Engineer: The target is a phage gp6-like head-tail connector protein from Bacillota: MSSADVLVECKRGMDIPDDNTEFDGVLSQKIMIVKAFARGAGVSDAMLADDLGIGMIVLGVSDLWNQESGEVKFSSAFQLFLNQLAIRSRG

The starting antibody Fv, numbered sequentially along each chain, with its residues marked HC or LC: VH: QVQLQQSGPELVKPGASVKMSCKASGYTSTVRGIGWVKQRTGQGLEWIGEIFPHYGLSYYNEKFKDKATLTADKSSNTAYMQLSSLTSEDSAVYFCARESFKTRFALAYWGQGTTVTVSS VL: DIELTQSPASLSASVGETVTITCRASGNLNGNLAWYQQKQGKSPQLLVYKASNLADGVPSRFSGSGSGTQYSLKINSLQPEDFGSYYCQHEGYTGPLTFGGGTKLEIK

The two are predicted to dock like this:
């Protein structure tokens, strides 16, 4: 699943119509933040592209979207996915 | 429109186990989880845990980790909760519920509840 | 873990009155607080999310407010269908999803 596919999944998860590009820039920035966080935690690029990795990114973007500006925190659900992906990245 | 349909009431004996179901329909996102909530008669609400049926991943409120087991059937979009070693404290209505993406940290959709009665 | 304390535990009011229910948190919720209505024998229904946003289909006589550790649900011009129980709820980035102890609203 490509980077464009992640953006579309995030928009659908946020109830933003596919053709509404108003939030594409902000969402893409949040996608980059989630990917960087996951890489720092040991998630490989191959696992970021995995179905589970896409799910983690969507959760992480949702977490960032629903918090106050200036804080980067991730939910227990995100951490569940992250842990699984980090484990698979080591194997 | 999202709908959560739960299995019917259960009358069980102490020490037994019970397994109930929550079938989701009308939703399209594979990332959405199904949460479970307990309510004893005349009491408040307690969150048990959440499962992501597409991924088979779950996590629990520490209070319930030795009582409840969450499983799922991804092909039928059905979540299950099994309660073990039943006691009278387990007599309650159990709801499944889920967030919407807009209400990420709130439970926007609820099933009708499954009543479990543990009788001696 | 965050603890939520609702007050009052029960409340009697007449149709047409305005009532306020409060929810106090043991720590800063950063606005991540929801309110639910539960009529007897039924499932809870989401009323308010993120402190002040009304869920779809909720009448405008309901409103949520607050920040930090103090939150309120206000019901203007009570209707007969508003009696039941009300719960606040928080889910943070760590710890479990938690509910307040509830407030039972009875029609006088």
């Amino acid at each position: 699943m490509s980077s464009a596919d992640v953006l579309v999944e995030c928009k659908r998860g946020m109830d933003i119509p596919d053709d509404n590009t108003e939030f594409d820039g902000v969402l893409s920035q949040k996608i980059m933040i989630v990917k960087a966080f996951a890489r720092g935690a040991g998630v490989s690029d191959a696992m970021l592209a995995d179905d589970l990795g896409i799910g983690m990114i969507v959760l992480g973007v949702s977490d960032l979207w629903n918090q106050e500006s200036g804080e980067v925190k991730f939910s227990s659900a995100f951490q569940l996915f992250l842990n699984q992906l980090a484990i698979r990245s080591r194997g | 429109q999202v709908q959560l349909q739960q299995s019917g009431p259960e009358l069980v004996k102490p020490g037994a186990s019970v397994k109930m179901s929550c079938k989701a329909s009308g939703y399209t996102s594979t990332v959405r989880g199904i949460g479970w909530v307990k309510q004893r008669t005349g009491q408040g609400l307690e969150w048990i845990g959440e499962i992501f049926p597409h991924y088979g991943l779950s996590y629990y409120n520490e209070k319930f980790k030795d009582k409840a087991t969450l499983t799922a059937d991804k092909s039928s979009n059905t979540a299950y909760m099994q309660l073990s070693s039943l006691t009278s404290e387990d007599s309650a209505v159990y709801f499944c519920a889920r967030e919407s993406f807009k209400t990420r940290f709130a439970l926007a959709y609820w099933g009708q509840g499954t009543t479990v009665t543990v009788s001696s | 873990d965050i603890e939520l304390t609702q007050s009052p535990a029960s409340l009697s009011a007449s149709v047409g009155e305005t009532v306020t229910i409060t929810c106090r948190a043991s720590g800063n919720l950063n606005g991540n607080l929801a309110w639910y209505q539960q009529k007897q024998g039924k499932s809870p229904q989401l009323l308010v999310y993120k402190a002040s946003n009304l869920a779809d289909g909720v009448p405008s006589r309901f409103s949520g407010s607050g920040s930090g550790t103090q939150y309120s649900l206000k019901i203007n011009s009570l209707q007969p269908e508003d009696f039941g129980s009300y719960y606040c709820q928080h889910e943070g980035y760590t710890g479990p999803l938690t509910f307040g102890g509830g407030t039972k609203l009875e029609i006088k």

Analyst: All structures and binding outcomes here are computed predictions, and none has been measured.

Engineer: What happens with HC Thr30 to Arg and HC Phe101 to Leu?

Analyst: The variant scores above the start and becomes the best design so far. In CDR-H1, HC Arg30 forms salt bridges with the target's Glu9 and Asp51, where threonine had no steady contact. In CDR-H3, HC Leu101 trades phenylalanine's packing on Met14 for Gly13 and Ser62, and its backbone hydrogen-bonds to Ser62 and Asn66. Either change could be responsible.

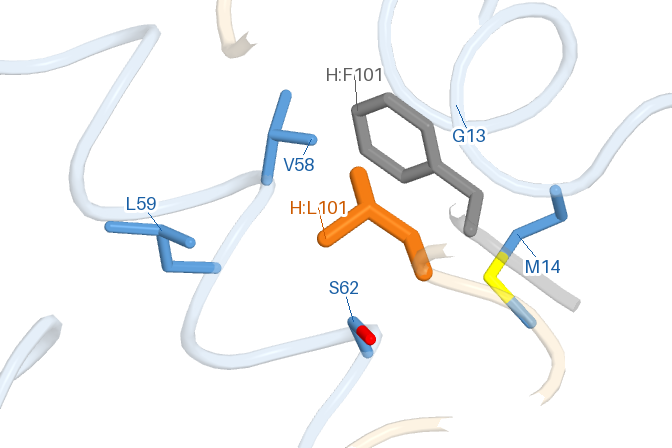
HC Phe101 to Leu near the target's Gly13, Met14 and Ser62, with the old side chain gray, the new one orange and target residues blue. These views use one predicted model apiece and draw its polar contacts as dashes; only those that persist from model to model count as bonds in the text.

Engineer: And HC Arg104 to Trp, in CDR-H3?

Analyst: It scores about level, so arginine stays. Tryptophan gives up the salt bridge to the target's Asp63 and the hydrogen bond to Ser75. It hydrogen-bonds to Asp63 and packs against Asp63, Asn66 and Gln67, which may compensate.

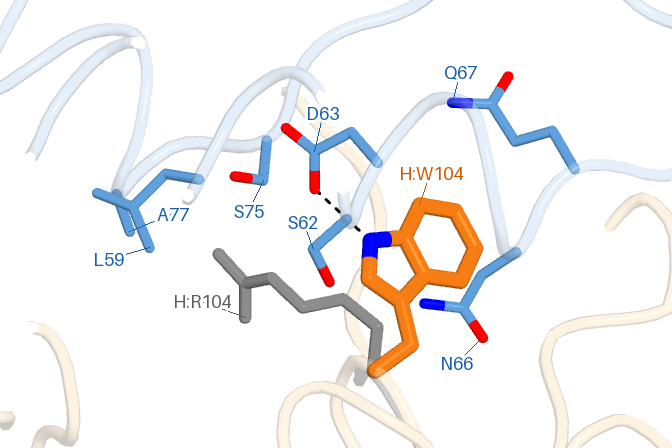
HC Arg104 to Trp beside the target's Asp63, Asn66 and Gln67.

Engineer: How about HC Lys102 to Arg, in the same loop?

Analyst: This scores above the best design so far and is kept. Lysine only grazed the target, whereas arginine packs on Met14 and hydrogen-bonds through its backbone to Asn66. Both are positive, so the gain probably comes from fit.

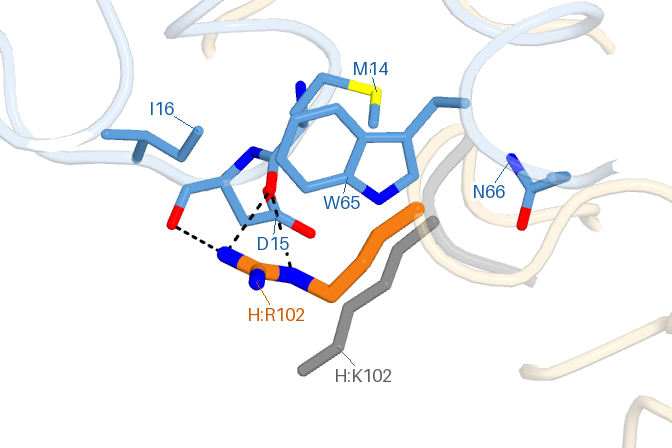
HC Lys102 to Arg near the target's Met14 and Asn66.

Engineer: What about HC Phe52 to Tyr, Leu57 to Arg, Ser58 to Gly and Leu101 to Lys?

Analyst: That scores far below the best design so far. No reliable bound arrangement emerges, so the new contacts are unknown. In CDR-H2, HC Phe52 and Leu57 had covered the target's Leu59, Ala77, Leu80 and Phe81. Polar groups may suit that greasy patch poorly, but no single change can be blamed.

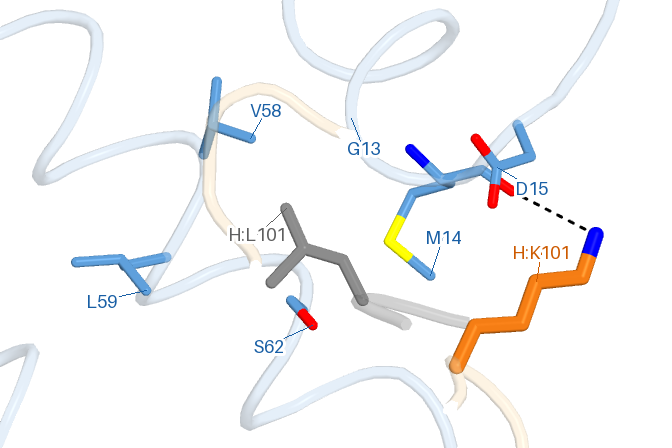
HC Leu101 to Lys near the target's Gly13, Val58 and Ser62.

Engineer: Suppose HC Leu57 to Arg comes with HC Ser29 to Gly and Arg32 to Ser?

Analyst: The variant scores below the best design so far. HC Arg57 still touches the target's Phe81 and hydrogen-bonds to Gln84, but leaves Leu80 and brings positive charge near Arg88. The CDR-H1 changes lose packing on the target's Arg12, a hydrogen bond to its backbone and a salt bridge to Asp15. Both regions may contribute.

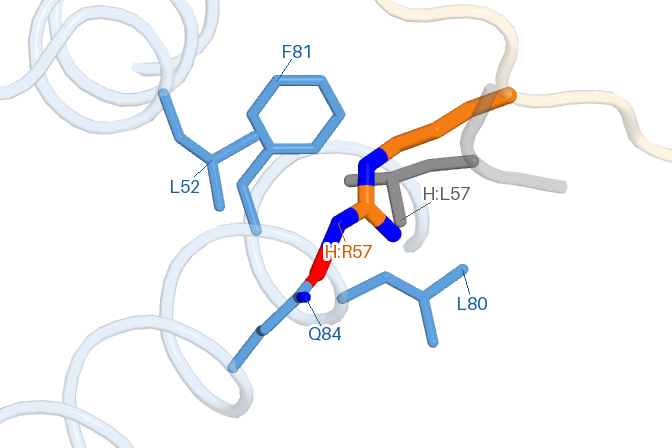
HC Leu57 to Arg beside the target's Leu80, Phe81 and Gln84.

Engineer: What do HC Arg102 to Lys and HC Phe105 to Tyr do?

Analyst: Together they score below the best design so far. HC Tyr105 swaps packing on the target's Ser75 for a hydrogen bond to Asp63, while HC Lys102 loses the Met14 packing and the bond to Asn66. Given the earlier comparison with arginine, lysine is the likelier cause.

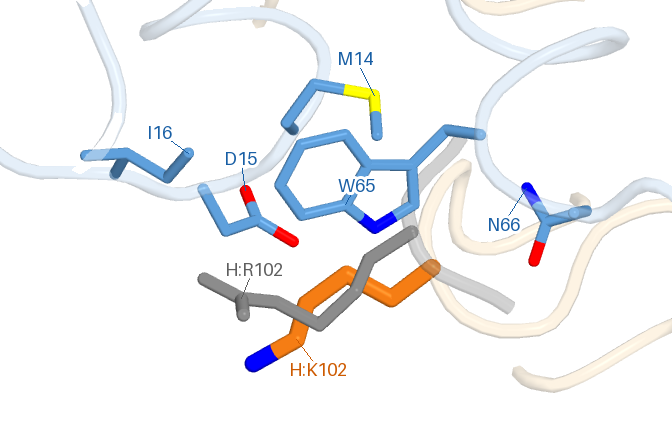
HC Arg102 to Lys near the target's Met14, Asp15 and Asn66.

Engineer: How about HC Arg32 to Tyr, Leu57 to Phe, Leu101 to Phe and Arg102 to Gly?

Analyst: The score falls far below the best design so far. HC Phe57 still covers hydrophobic target residues, but HC Tyr32 loses Arg12 and Asp15. HC Phe101 and Gly102 lose the backbone hydrogen bonds to Ser62 and Asn66, suggesting that CDR-H3 sits less snugly.

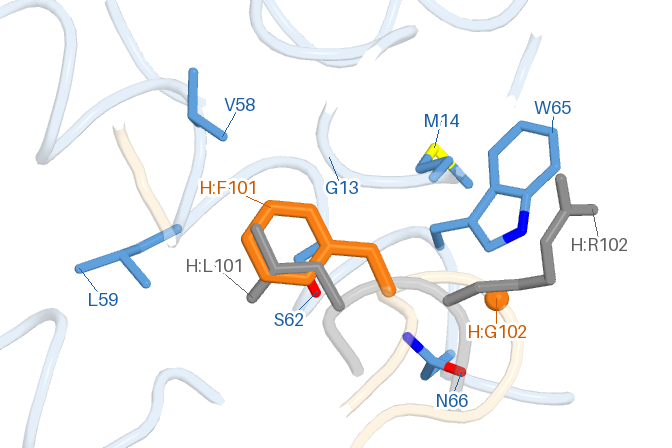
HC Leu101 to Phe and Arg102 to Gly near the target's Met14, Ser62 and Asn66.

Engineer: And HC His54 to Gly, Leu101 to Arg and Arg102 to Leu, with LC Tyr93 to Gln?

Analyst: This scores far below the best design so far. HC Gly54 drops histidine's hydrogen bond to the target's Asp51, HC Arg101 contacts Met14 and Asp15 instead of Ser62 and Asn66, and HC Leu102 finds no lasting partner. In CDR-L3, tyrosine lay against the target's Gln67, Lys73 and Phe74, but glutamine keeps only Lys73. The losses probably add up.

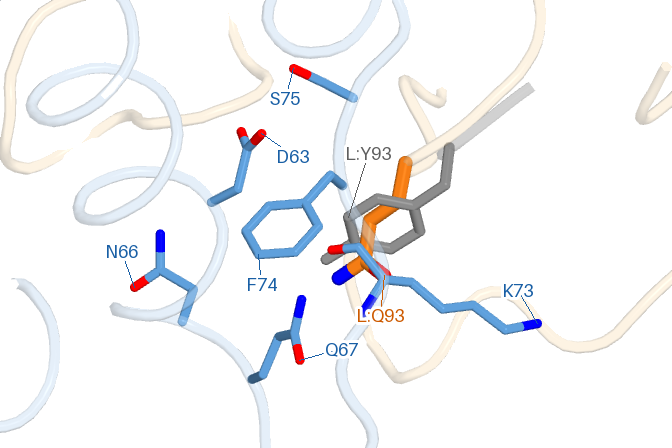
LC Tyr93 to Gln beside the target's Gln67, Lys73 and Phe74.

Engineer: What of HC Leu101 to His and Arg102 to Trp, with LC Lys50 to Thr and Tyr93 to Asp?

Analyst: It lands far below the best design so far. HC His101 hydrogen-bonds to the target's Ser62, HC Trp102 packs on Trp65, and LC Asp93 trades ring packing for a salt bridge to Lys73. However, both HC positions and LC position 50, in CDR-L2, lose their hydrogen bonds to Asn66, which may outweigh those gains.

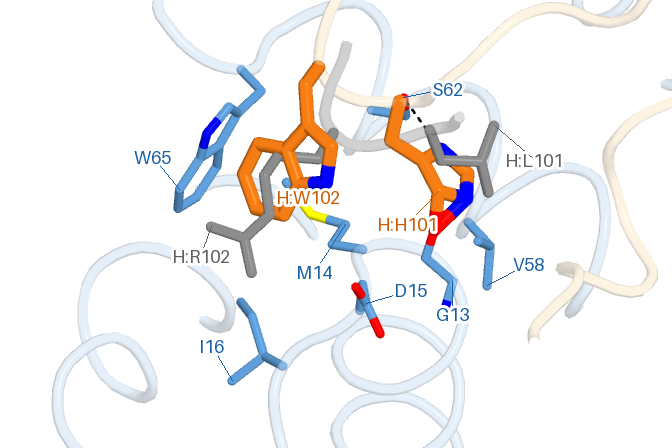
HC Leu101 to His and Arg102 to Trp near the target's Met14, Ser62 and Trp65.

Engineer: Take HC Leu101 to Gln and Arg104 to Tyr, with LC Lys50 to Leu and Tyr93 to Leu.

Analyst: That variant scores far below the best design so far, and its placement is too uncertain to read contacts from. The replaced residues all hydrogen-bonded to the target's Asn66 or Gln67, so disturbing that loop's partners together is a plausible cause.

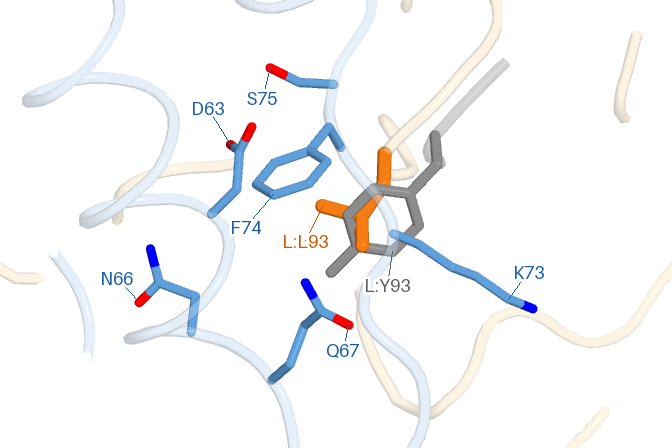
LC Tyr93 to Leu near the target's Gln67, Lys73 and Phe74.

Engineer: And LC Tyr93 to Phe alone?

Analyst: The score is essentially unchanged, and tyrosine stays. Phenylalanine loses the hydrogen bond to the target's Gln67 but still packs on Gln67, Lys73 and Phe74. The ring seems to matter more than the hydroxyl.

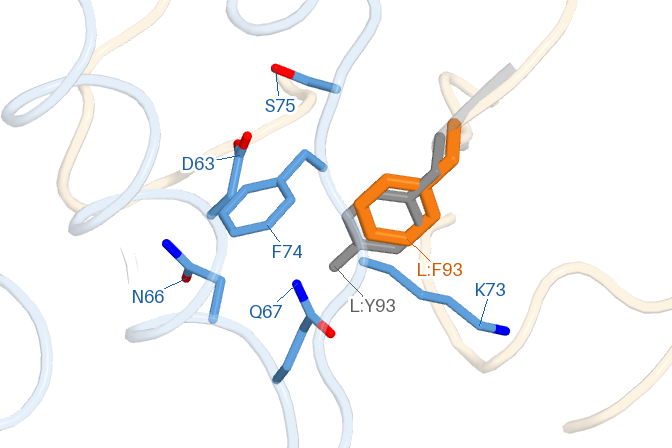
LC Tyr93 to Phe beside the target's Gln67, Lys73 and Phe74.

Engineer: What about HC Phe52 to Val, Ser58 to Ala and Phe105 to Gly?

Analyst: These score far below the best design so far. None of the new residues holds a contact. Valine is hydrophobic but apparently too short to reach the target's Leu59, Ala77 and Phe81, and glycine loses the packing on Ser75. Serine had only brushed Leu80, so the missing rings are the likelier explanation.

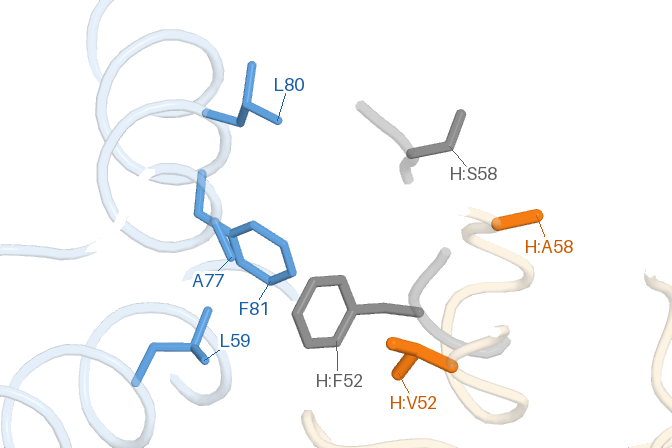
HC Phe52 to Val and Ser58 to Ala near the target's Leu59, Ala77, Leu80 and Phe81.

Engineer: How do HC Ser100 to His and HC Phe105 to Tyr fare?

Analyst: They score about even with the best design so far and are not kept. In CDR-H3, histidine packs on and hydrogen-bonds to the target's Asp15, which serine scarcely reached. Tyrosine exchanges Ser75 packing for hydrogen bonds to Asp63 and Gln67. The contacts don't explain why no gain follows.

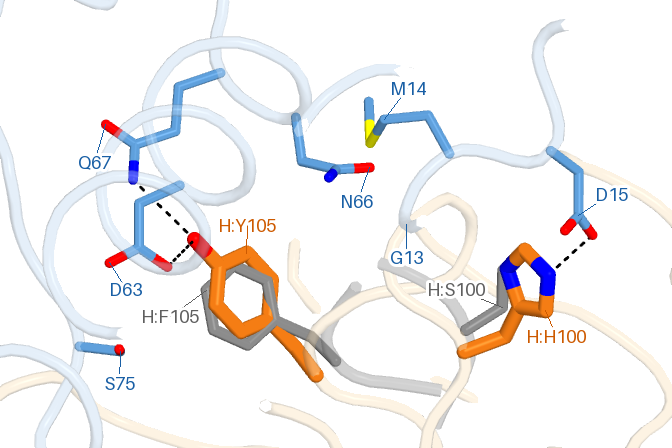
HC Ser100 to His and Phe105 to Tyr near the target's Asp15, Asp63 and Gln67.

Engineer: And that pair plus LC Asn32 to Tyr and LC Tyr93 to Phe?

Analyst: This scores above the best design so far, and all four carry forward. In CDR-L1, LC Tyr32 packs on the target's Gln67, where asparagine had no steady contact. LC Phe93 now rests on Lys73 and Ser75. HC His100 and Tyr105 make the same hydrogen bonds, adding packing on Met14, Asn66 and Gln67. The other changes were neutral earlier, which points to LC Tyr32 or to the combination.

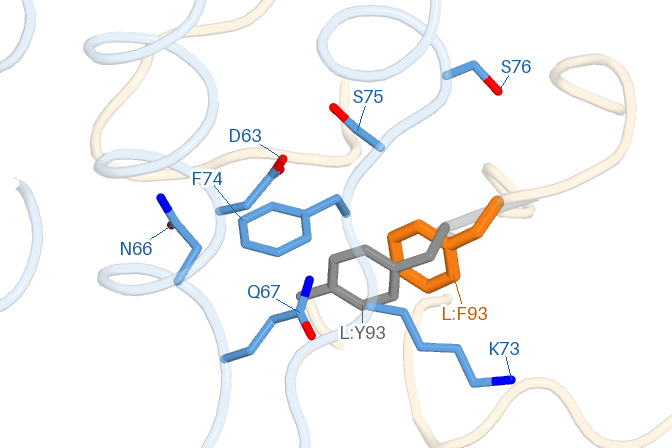
LC Tyr93 to Phe near the target's Gln67, Lys73 and Ser75.

Engineer: What about HC Arg32 to Tyr and Ala108 to Leu, with LC Asn30 to Asp?

Analyst: The variant scores above the best design so far and replaces it. In CDR-L1, LC Asp30 forms a salt bridge with the target's Lys73, where asparagine had no stable partner. Neither HC position contacts the target steadily before or after, as HC Arg32 had already lost its partners. The salt bridge is the visible gain, though indirect effects remain possible.

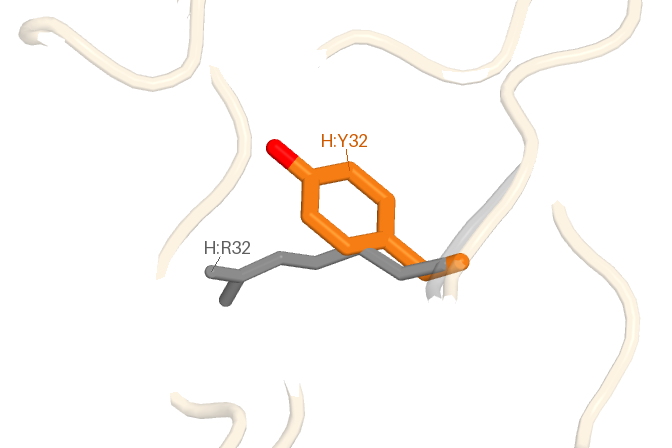
HC Arg32 to Tyr, with no target residue close enough to be drawn.

Engineer: Which design is best overall?

Analyst: That last one, which scores far above the start and has a confidently predicted interface: VH: QVQLQQSGPELVKPGASVKMSCKASGYTSRVYGIGWVKQRTGQGLEWIGEIFPHYGLSYYNEKFKDKATLTADKSSNTAYMQLSSLTSEDSAVYFCAREHLRTRYALLYWGQGTTVTVSS VL: DIELTQSPASLSASVGETVTITCRASGNLDGYLAWYQQKQGKSPQLLVYKASNLADGVPSRFSGSGSGTQYSLKINSLQPEDFGSYYCQHEGFTGPLTFGGGTKLEIK

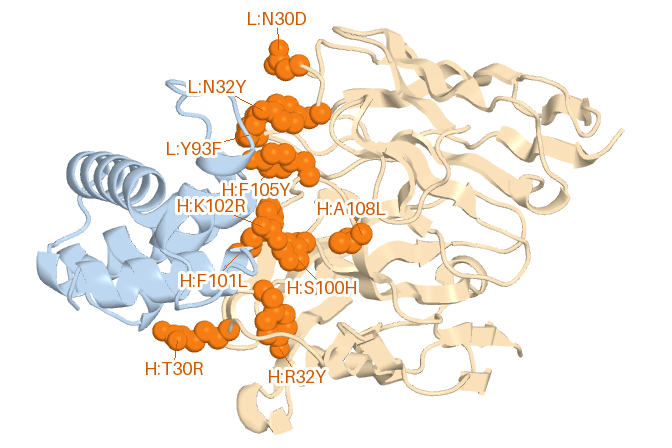
The final complex, target pale blue and binder pale orange, with side chains that differ from the start as orange spheres.

Engineer: So what does this target want from a binder?

Analyst: The predictions favor hydrophobic cover from HC Val31, Phe52, Tyr55 and Leu57 over the helical surface around the target's Leu59, Leu80 and Phe81. They favor complementary charges, with HC Arg30 at Glu9 and Asp51, and LC Asp30 at Lys73.

In CDR-H3, they favor HC Leu101 and Arg102 near the target's Met14, Ser62 and Asn66, and arginine or tryptophan at HC position 104 against Asp63. An aromatic ring suits LC position 93, and HC His100, HC Tyr105 and LC Tyr32 are favored in combination.

They argue against shrinking HC Phe52, putting positive charge at HC position 57, or stripping hydrogen bonds from the target's Asn66, though these warnings rest mostly on variants with several changes.